# Side-chain changes in a minibinder against CLPT2

The target is the Clp R domain of the chloroplastic ATP-dependent Clp protease ATP-binding subunit CLPT2, from Arabidopsis thaliana.

Target sequence: KPKWSWRAIKSFAMGELEARKLKYPNTGTEALLMGILIEGTSFTSKFLRANKIMLYKVREETVKLLGKADMYFFSPEHPPLTEDAQRALDSALDQNLKAGGIGEVMPAHILLGIWSEVESPGHKILATLGFTDEKSKELESFASESG

Starting binder sequence: MTEEERLLERTYSVLEVIYKRFFQRPSDLEEFLKENFLDIVKQFREILLGDPEDDDVSSEDIQRFWRAIFAEAIRRFKEKYGL

A model of the two together, with the target as the first chain:
């Protein structure tokens, strides 16, 4: 059974925390995306920034898409994953398994999972900021090589 | 409730979310905490105590304290979820 890297787990935890700070009722794919950037040390976070996809831009687009904190009455301490976000994390695990299961599940696998959820807020934000299928193939190539 | 007990409860709460999502046995989480100890301590201090990200966690007192916190959390996981 594949092992999740600390960077991937931290990215999730930071995303959940960001959803809570924004007082959203759920941890969605947009929260996972923000979590990767807040963690900040992974190849994936550096790849996003090299492509001009910065945390401040993602946060701004999140508020445009989902609304401001005061639009939600209740946000639990640990906002549950949306179905899209759950599928993105499941996809990250599946991608690692399909690559042979060697190495750990990395933030790159999570980002590719987010991208595959085409109707999710995380996908829409990435697309708005210029992420493309070509960039996802570049990232996938690096993720396969680094494991 | 003491400050230490509050910290343990908050630590356990965060670890439980992580456990349910990424681990199948408490012993796997225990091993993960040992393997990544300093990095996880830095993160938990930042999240739960507001300490700066560049905080120096090399102090034996700090490490002993967090080892005790994690050990108690793991003991509770083993009681709740089995070994």
């Amino acid at each position: 059974k594949p092992k999740w890297s600390w960077r991937a787990i931290k990215s999730f935890a930071m995303g959940e925390l960001e959803a809570r700070k924004l007082k959203y009722p759920n941890t969605g794919t947009e929260a996972l995306l923000m979590g990767i950037l807040i963690e900040g040390t992974s190849f994936t976070s550096k790849f996003l920034r090299a492509n001009k996809i910065m945390l401040y831009k993602v946060r701004e687009e999140t508020v445009k898409l989902l609304g401001k904190a005061d639009m939600y009455f209740f946000s639990p301490e640990h906002p549950p994953l949306t179905e899209d976000a759950q599928r993105a994390l499941d996809s990250a695990l599946d991608q690692n398994l399909k690559a042979g299961g060697i190495g750990e599940v990395m933030p790159a696998h999570i980002l590719l999972g987010i991208w595959s959820e085409v109707e999710s807020p995380g996908h829409k934000i990435l697309a708005t900021l210029g992420f493309t299928d070509e960039k996802s193939k570049e990232l996938e190539s690096f993720a396969s090589e680094s494991g | 409730m003491t400050e230490e007990e509050r910290l343990l409860e908050r630590t356990y709460s965060v670890l439980e979310v992580i456990y349910k999502r990424f681990f199948q046995r408490p012993s796997d989480l225990e091993e993960f905490l040992k393997e990544n100890f300093l990095d996880i301590v830095k993160q938990f201090r930042e999240i739960l105590l507001g300490d700066p990200e560049d905080d120096d966690v090399s102090s034996e007192d700090i490490q002993r304290f967090w080892r005790a916190i994690f050990a108690e959390a793991i003991r509770r996981f083993k009681e709740k979820y089995g070994l």

All structures and outcomes here are computed predictions of the binding interface, not measurements.

## The surface around target Trp6 and Ile9

The first variant combines F22V in helix 1 with I40E and Q43E in helix 2, and its complex is predicted to form far less readily. In the starting design, binder Phe22 rests against target Trp4, Ile9 and Phe12, while binder Ile40 and Gln43 meet target Trp6. The variant cannot be placed reliably. Removing a ring and putting acids against a tryptophan could both hurt, but their effects are not separated. The starting design remains the reference, the best design so far, on which each variant is built and judged.

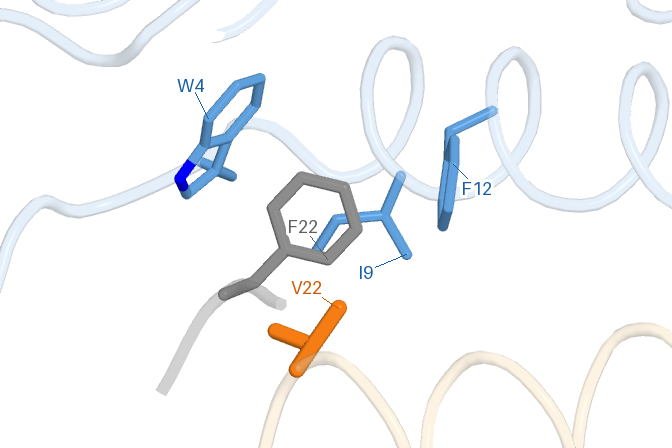
F22V beside target Trp4, Ile9 and Phe12, with the old side chain in gray, the new one in orange and target residues in blue. Only one of the repeated predictions is pictured each time, with dashes for its possible hydrogen bonds; the text follows the consensus of the predictions, so the two can differ.

With D39L in helix 2, the modelled interaction loses much of its strength against the reference. Leucine touches target Trp6 as aspartate does, but other contacts disappear: binder Ile18 with target Ile9, binder Gln43 with target Trp6, and the salt bridge from binder Glu35 to target Lys3. The larger, nonpolar side chain may shift how the binder sits.

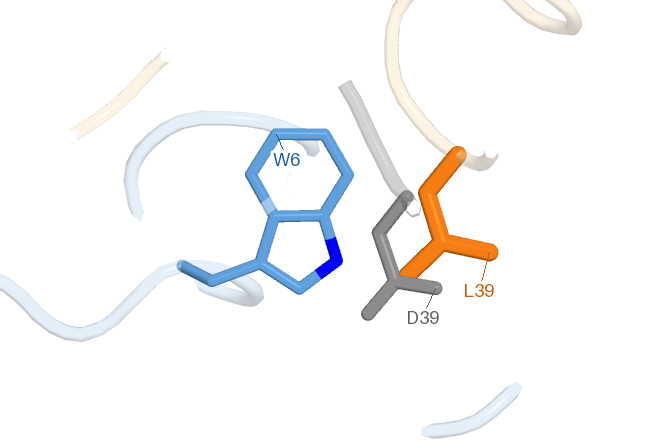
D39L beside target Trp6.

For Q43T, one turn along, the predicted verdict is strongly stabilizing for binding. Glutamine lies against target Trp6 and Lys10 and hydrogen-bonds to the lysine. Threonine touches both without that bond. Its compact shape may fit with less loss of freedom, although the contacts alone do not explain so large a gain. Q43T enters the reference.

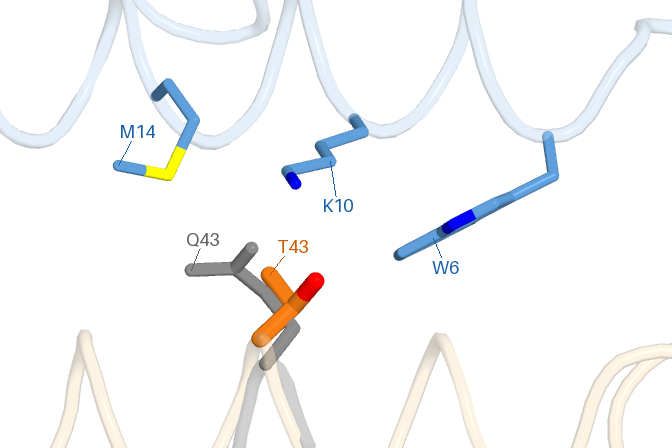
Q43T with target Trp6, Lys10 and Met14.

## Helix 1 along target His78 and Phe12

If the binder undergoes R10K in helix 1, its complex is expected to form about as readily as before. Both side chains are positive, and neither holds a lasting target contact here. Binder Arg21 gains a salt bridge to target Glu16, and binder Gln24 a hydrogen bond to target Lys1, without a clear benefit. The reference keeps Arg10.

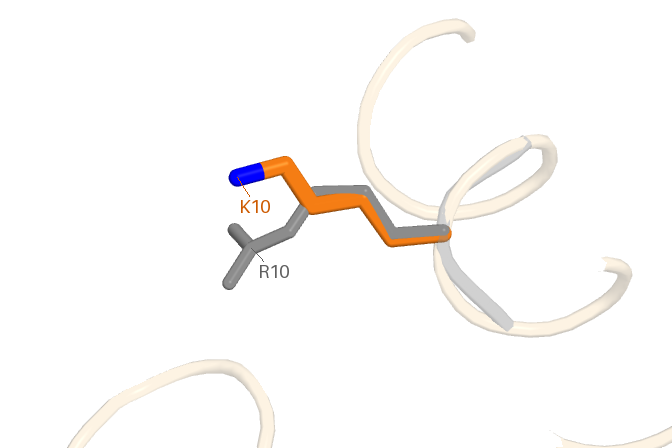
R10K, with no target residue near enough to show.

The variant carrying V17R in helix 1 with E46R and L49A in helix 2 loses predicted binding strength. Binder Val17 lies against target Phe12 and His78. Arginine gives up Phe12 while gaining a salt bridge to target Glu16 and a hydrogen bond to the backbone of target Pro79. Binder Arg46 reaches target Met14 but comes close to the target's positive Lys21, and binder position 49 stays out of steady contact. Lost nonpolar packing and charge repulsion may outweigh the new bonds. None of the changes is kept.

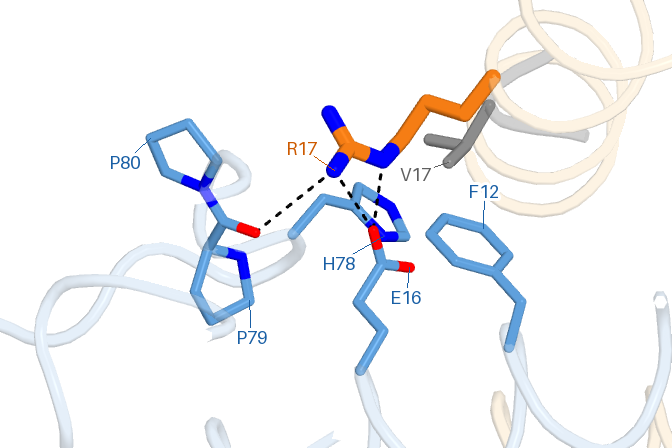
V17R among target Phe12, Glu16, His78, Pro79 and Pro80.

R21L, in helix 1, is computed to be stabilizing for binding. Arginine touches target Leu81 and Leu89, whereas leucine touches target Phe12 and Leu81. These neighbours are all nonpolar, so an uncharged side chain plausibly suits them better. Binder Arg10 also gains a salt bridge to target Glu77, and binder Val14 meets target His78. R21L joins Q43T in the reference.

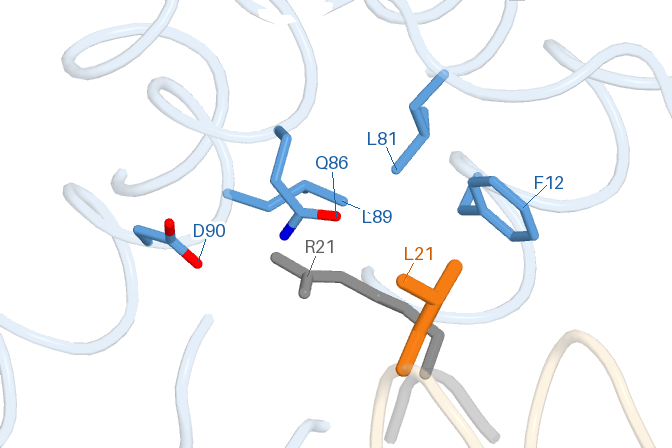
R21L with target Phe12, Leu81, Gln86, Leu89 and Asp90.

## The target's amino-terminal segment and its surroundings

If the binder takes L21F in helix 1, F23L in the following loop and I40D in helix 2, its complex is predicted to form far less readily. In the reference, Leu21 meets target Phe12 and Leu81, Phe23 meets target Ile9, and Ile40 meets target Trp6. No dependable arrangement emerges for the variant, which is dropped. As with I40E, an acid replaces a nonpolar partner of the tryptophan, but neither change is tested alone.

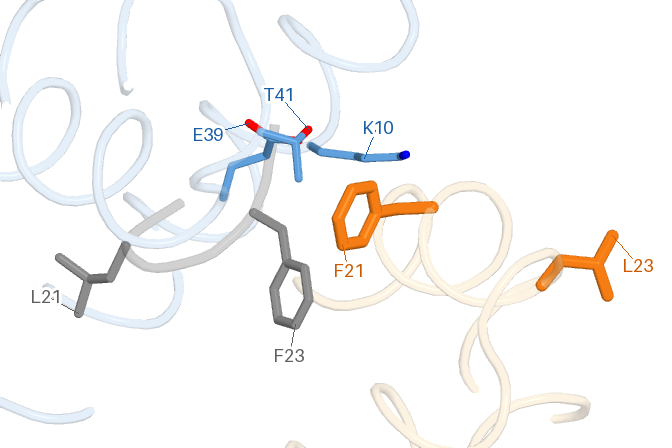
L21F and F23L, with the old binder laid onto the new pose, near target Lys10, Glu39 and Thr41.

With F22K in helix 1 and F32W and D39I in helix 2, the modelled interaction is far weaker than the reference. The original residues together cover target Trp4, Trp6, Ile9 and Phe12, and the variant's placement is too uncertain to assign new contacts. Lysine would bring a charge into a nonpolar patch, and isoleucine echoes the unfavorable D39L, so several causes are possible.

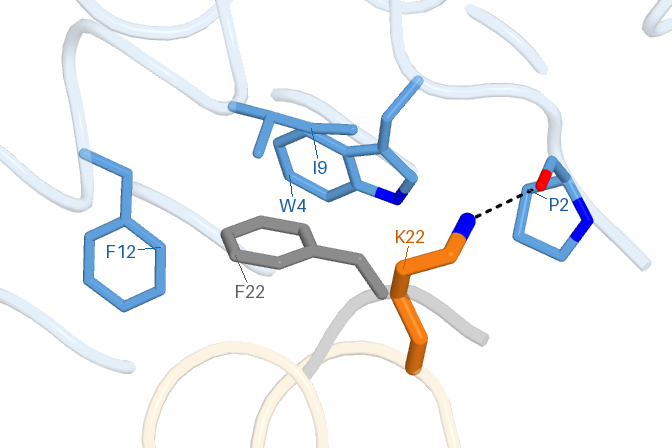
F22K with target Pro2, Trp4, Ile9 and Phe12.

The loop change Q24G is predicted to be neutral for binding. Glutamine touches target Lys1, and glycine loses that contact. Binder Asn36 gains contact with target Trp6, while binder Thr43 and Ile47 leave target Lys10 and Met14, respectively. The contact at the tip of the target chain seems to matter little. The reference keeps Gln24.

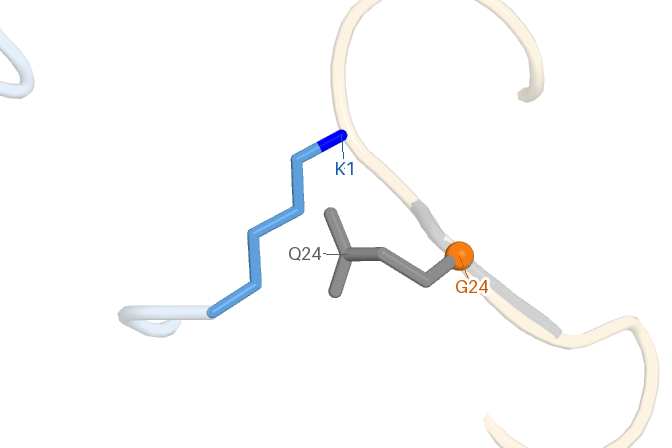
Q24G beside target Lys1.

Given S13T in helix 1, Q24E in the loop and T43I in helix 2, the complex is expected to form far less readily. In the reference, Ser13 hydrogen-bonds to target His78, Gln24 touches target Lys1, and Thr43 meets target Trp6 and Lys10. The variant has no trustworthy pose. Replacing the favorable threonine with a bulkier residue is a plausible cause, though the other changes may contribute.

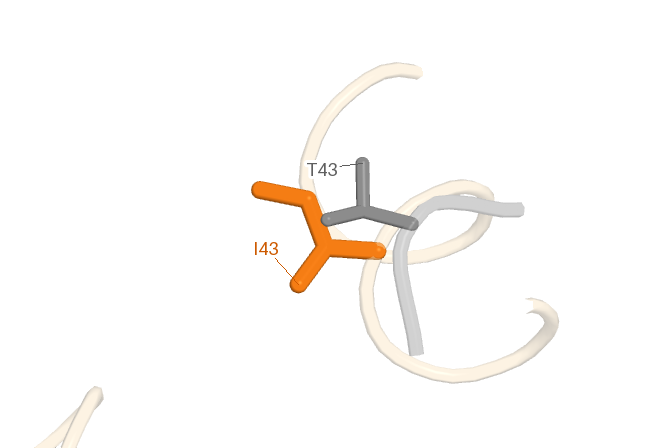
T43I, with the old binder laid onto the new pose and no target residue close enough to draw.

## Polar edges and aromatic contacts

The S13N variant roughly keeps the predicted strength of the reference. Serine's hydrogen bond to target His78 disappears, and asparagine only grazes the ring. That bond therefore seems to contribute little, perhaps because water can satisfy the same groups. The binder retains Ser13.

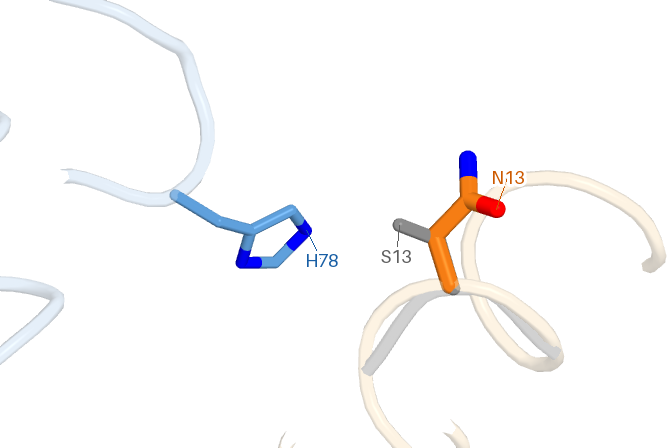
S13N beside target His78.

For E79R in helix 3, the computed verdict is neutral. Neither side chain makes a persistent target contact, which probably explains why reversing the charge is tolerated. A new contact between binder Phe22 and target Leu89 brings no clear advantage, and the reference is unchanged.

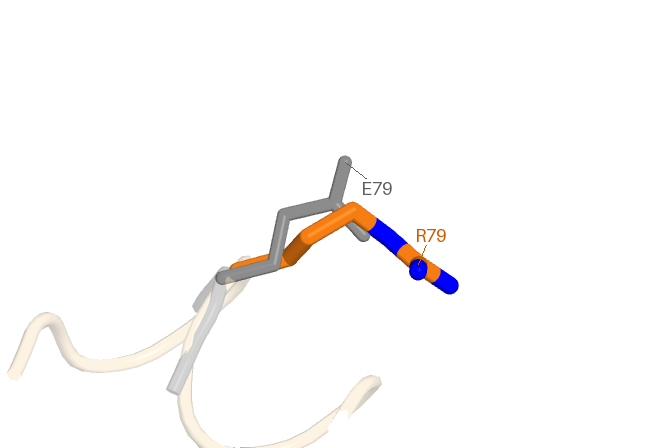
E79R, with no target residue within drawing distance.

If V14Y and F22Y in helix 1 are combined with F32W in helix 2, the complex is predicted to form far less readily. Each position keeps its target partners: His78 for binder Tyr14; Trp4, Ile9 and Phe12 for binder Tyr22; and Trp6 and Ile9 for binder Trp32. New hydrogen bonds even appear, including one from Tyr14 to target Arg20. However, binder Leu21 leaves target Leu81, and binder Glu35 loses its salt bridge to target Lys3. The larger side chains may disturb the fit, but no single change can be blamed.

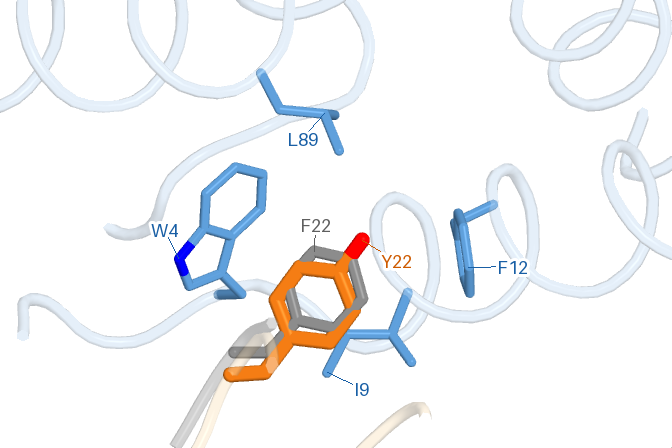
F22Y with target Trp4, Ile9, Phe12 and Leu89.

## Helix 2 from target Met14 to Trp6

With L33I and E46F in helix 2 and D51I in the next loop, the modelled interaction gains strength over the reference. Binder Glu46 only brushes target Met14, whereas phenylalanine settles against it, and binder Ile47 loses its contact there. Binder positions 33 and 51 have no lasting target contact before or after. Aromatic rings pair well with methionine, making E46F a plausible contributor, but the gain belongs to the whole set. All three changes are carried forward.

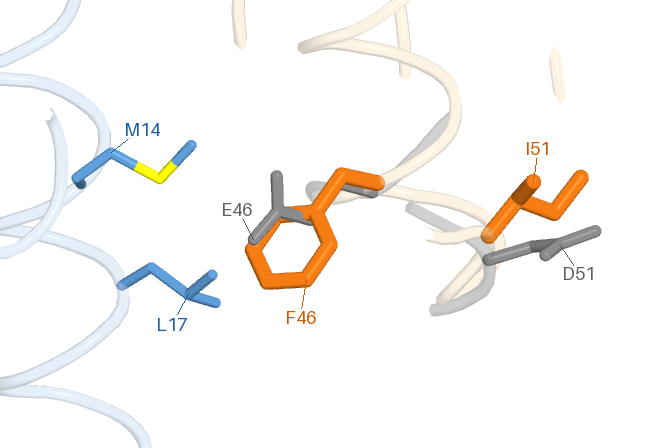
E46F and D51I with target Met14 and Leu17.

F32H, in helix 2, is predicted to be neutral for binding. Phenylalanine touches target Ser5, Trp6 and Ile9, and histidine keeps the latter two. At that tryptophan, binder Asn36 gains a contact as binder Asp39 loses one. A smaller, more polar ring apparently suffices here, though the reference keeps Phe32.

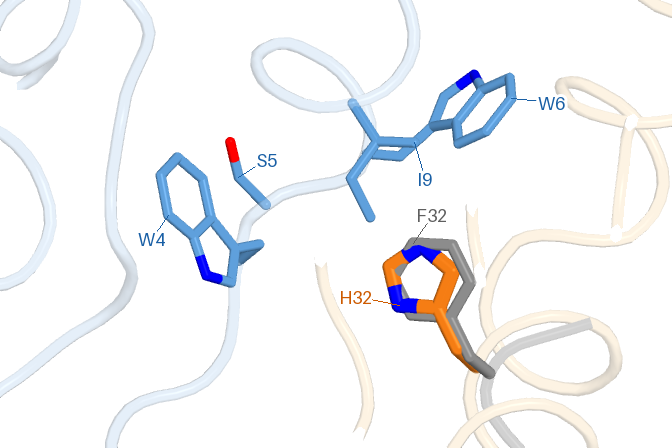
F32H with target Trp4, Ser5, Trp6 and Ile9.

## Across the two contacting helices

If the binder undergoes S13H and V14R in helix 1 with the loop change E53Y, its complex is expected to form less readily. Binder His13 lacks serine's hydrogen bond to target His78, while binder Arg14 keeps valine's contact with that ring and adds a salt bridge to target Glu16. Binder Tyr53 lies against target Lys10 and Met14, giving up glutamate's salt bridge to the lysine. Since S13N loses the same hydrogen bond at little cost, the lost charge pair or the added bulk seems a likelier cause. The changes are dropped.

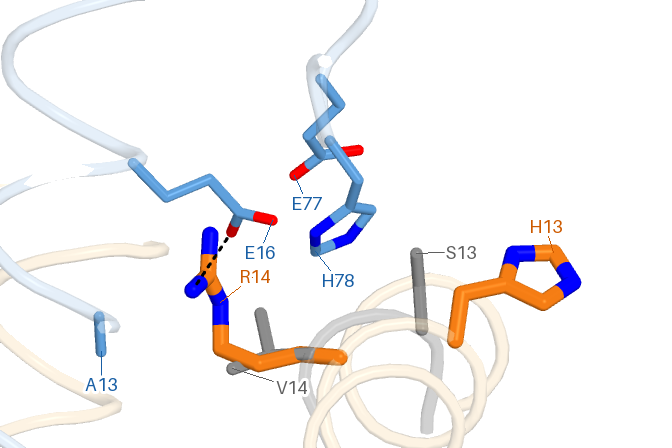
V14R and S13H with target Ala13, Glu16, Glu77 and His78.

The F22M variant loses predicted strength against the reference. From helix 1, methionine reaches the same target residues as phenylalanine: Trp4, Ile9 and Phe12. Contacts gained elsewhere, such as binder Ile18 with target Phe12, do not compensate. Because this change stands alone, it suggests that a rigid, flat ring suits the patch better than a flexible nonpolar chain. The binder keeps Phe22.

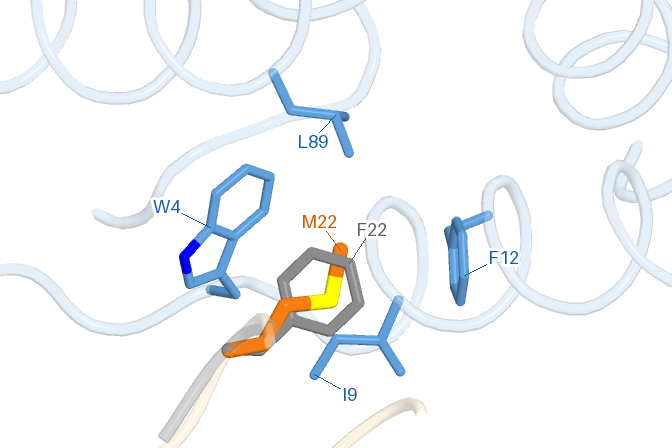
F22M with target Trp4, Ile9, Phe12 and Leu89.

For N36I in helix 2, the computed verdict is neutral for binding. Asparagine only skims target Trp6, and isoleucine makes fuller contact. Binder Phe46 also reaches target Leu17, while binder Thr43 leaves target Lys10. Extra nonpolar surface may add little beside an already well-covered tryptophan, and the change is not adopted.

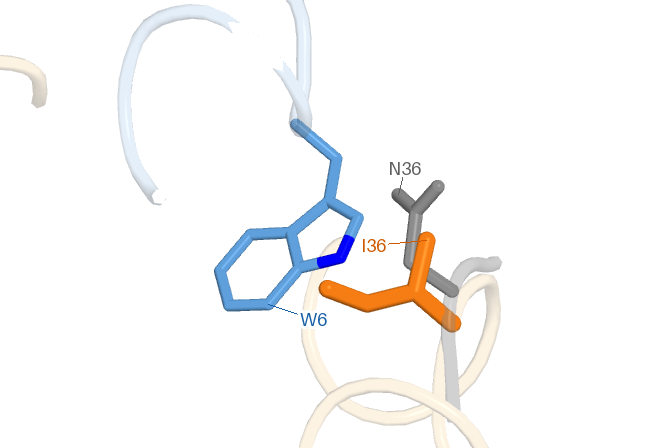
N36I beside target Trp6.

## The whole interface

The best design overall carries R21L, L33I, Q43T, E46F and D51I. It is predicted to bind far better than the starting design, and its interface is modelled with confidence.

Final binder sequence: MTEEERLLERTYSVLEVIYKLFFQRPSDLEEFIKENFLDIVKTFRFILLGIPEDDDVSSEDIQRFWRAIFAEAIRRFKEKYGL

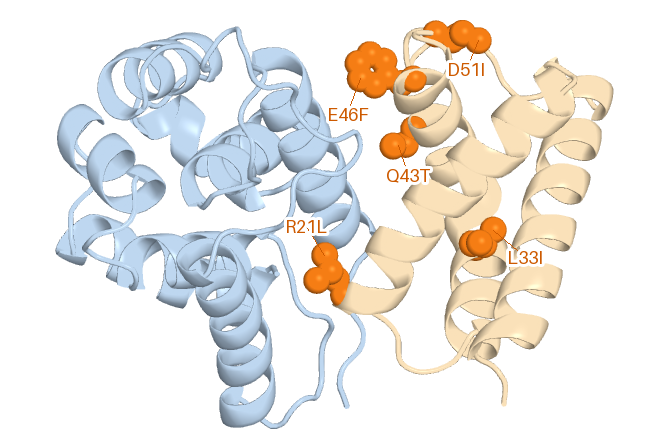
The final complex, with the target in pale blue, the binder in pale orange and side chains that differ from the start as orange spheres.

The predictions favor a binder that covers target Trp4, Trp6, Ile9 and Phe12 with closely fitting, mostly nonpolar side chains. Single changes give the clearest preferences on the binder: phenylalanine over methionine at 22, leucine over arginine at 21, threonine over glutamine at 43, and aspartate over leucine at 39. Binder Val17, Ile18, Phe23 and Ile40 complete this surface, together with a ring at 32, where phenylalanine and histidine fare alike.

At the edges, the favored design places Phe46 on target Met14, Val14 on target His78, Glu53 by target Lys10 and Arg10 by target Glu77, although no variant isolates these contacts. Binder positions 13, 24, 36 and 79 each tolerate the single change tried.

The predictions argue against replacing binder Phe22 and, less certainly because the changes come in groups, against acids at 40, tryptophan at 32 and a positive charge near target Lys21. They also caution against adding hydrogen bonds or nonpolar bulk for their own sake, since a new contact can come at the expense of the surrounding fit.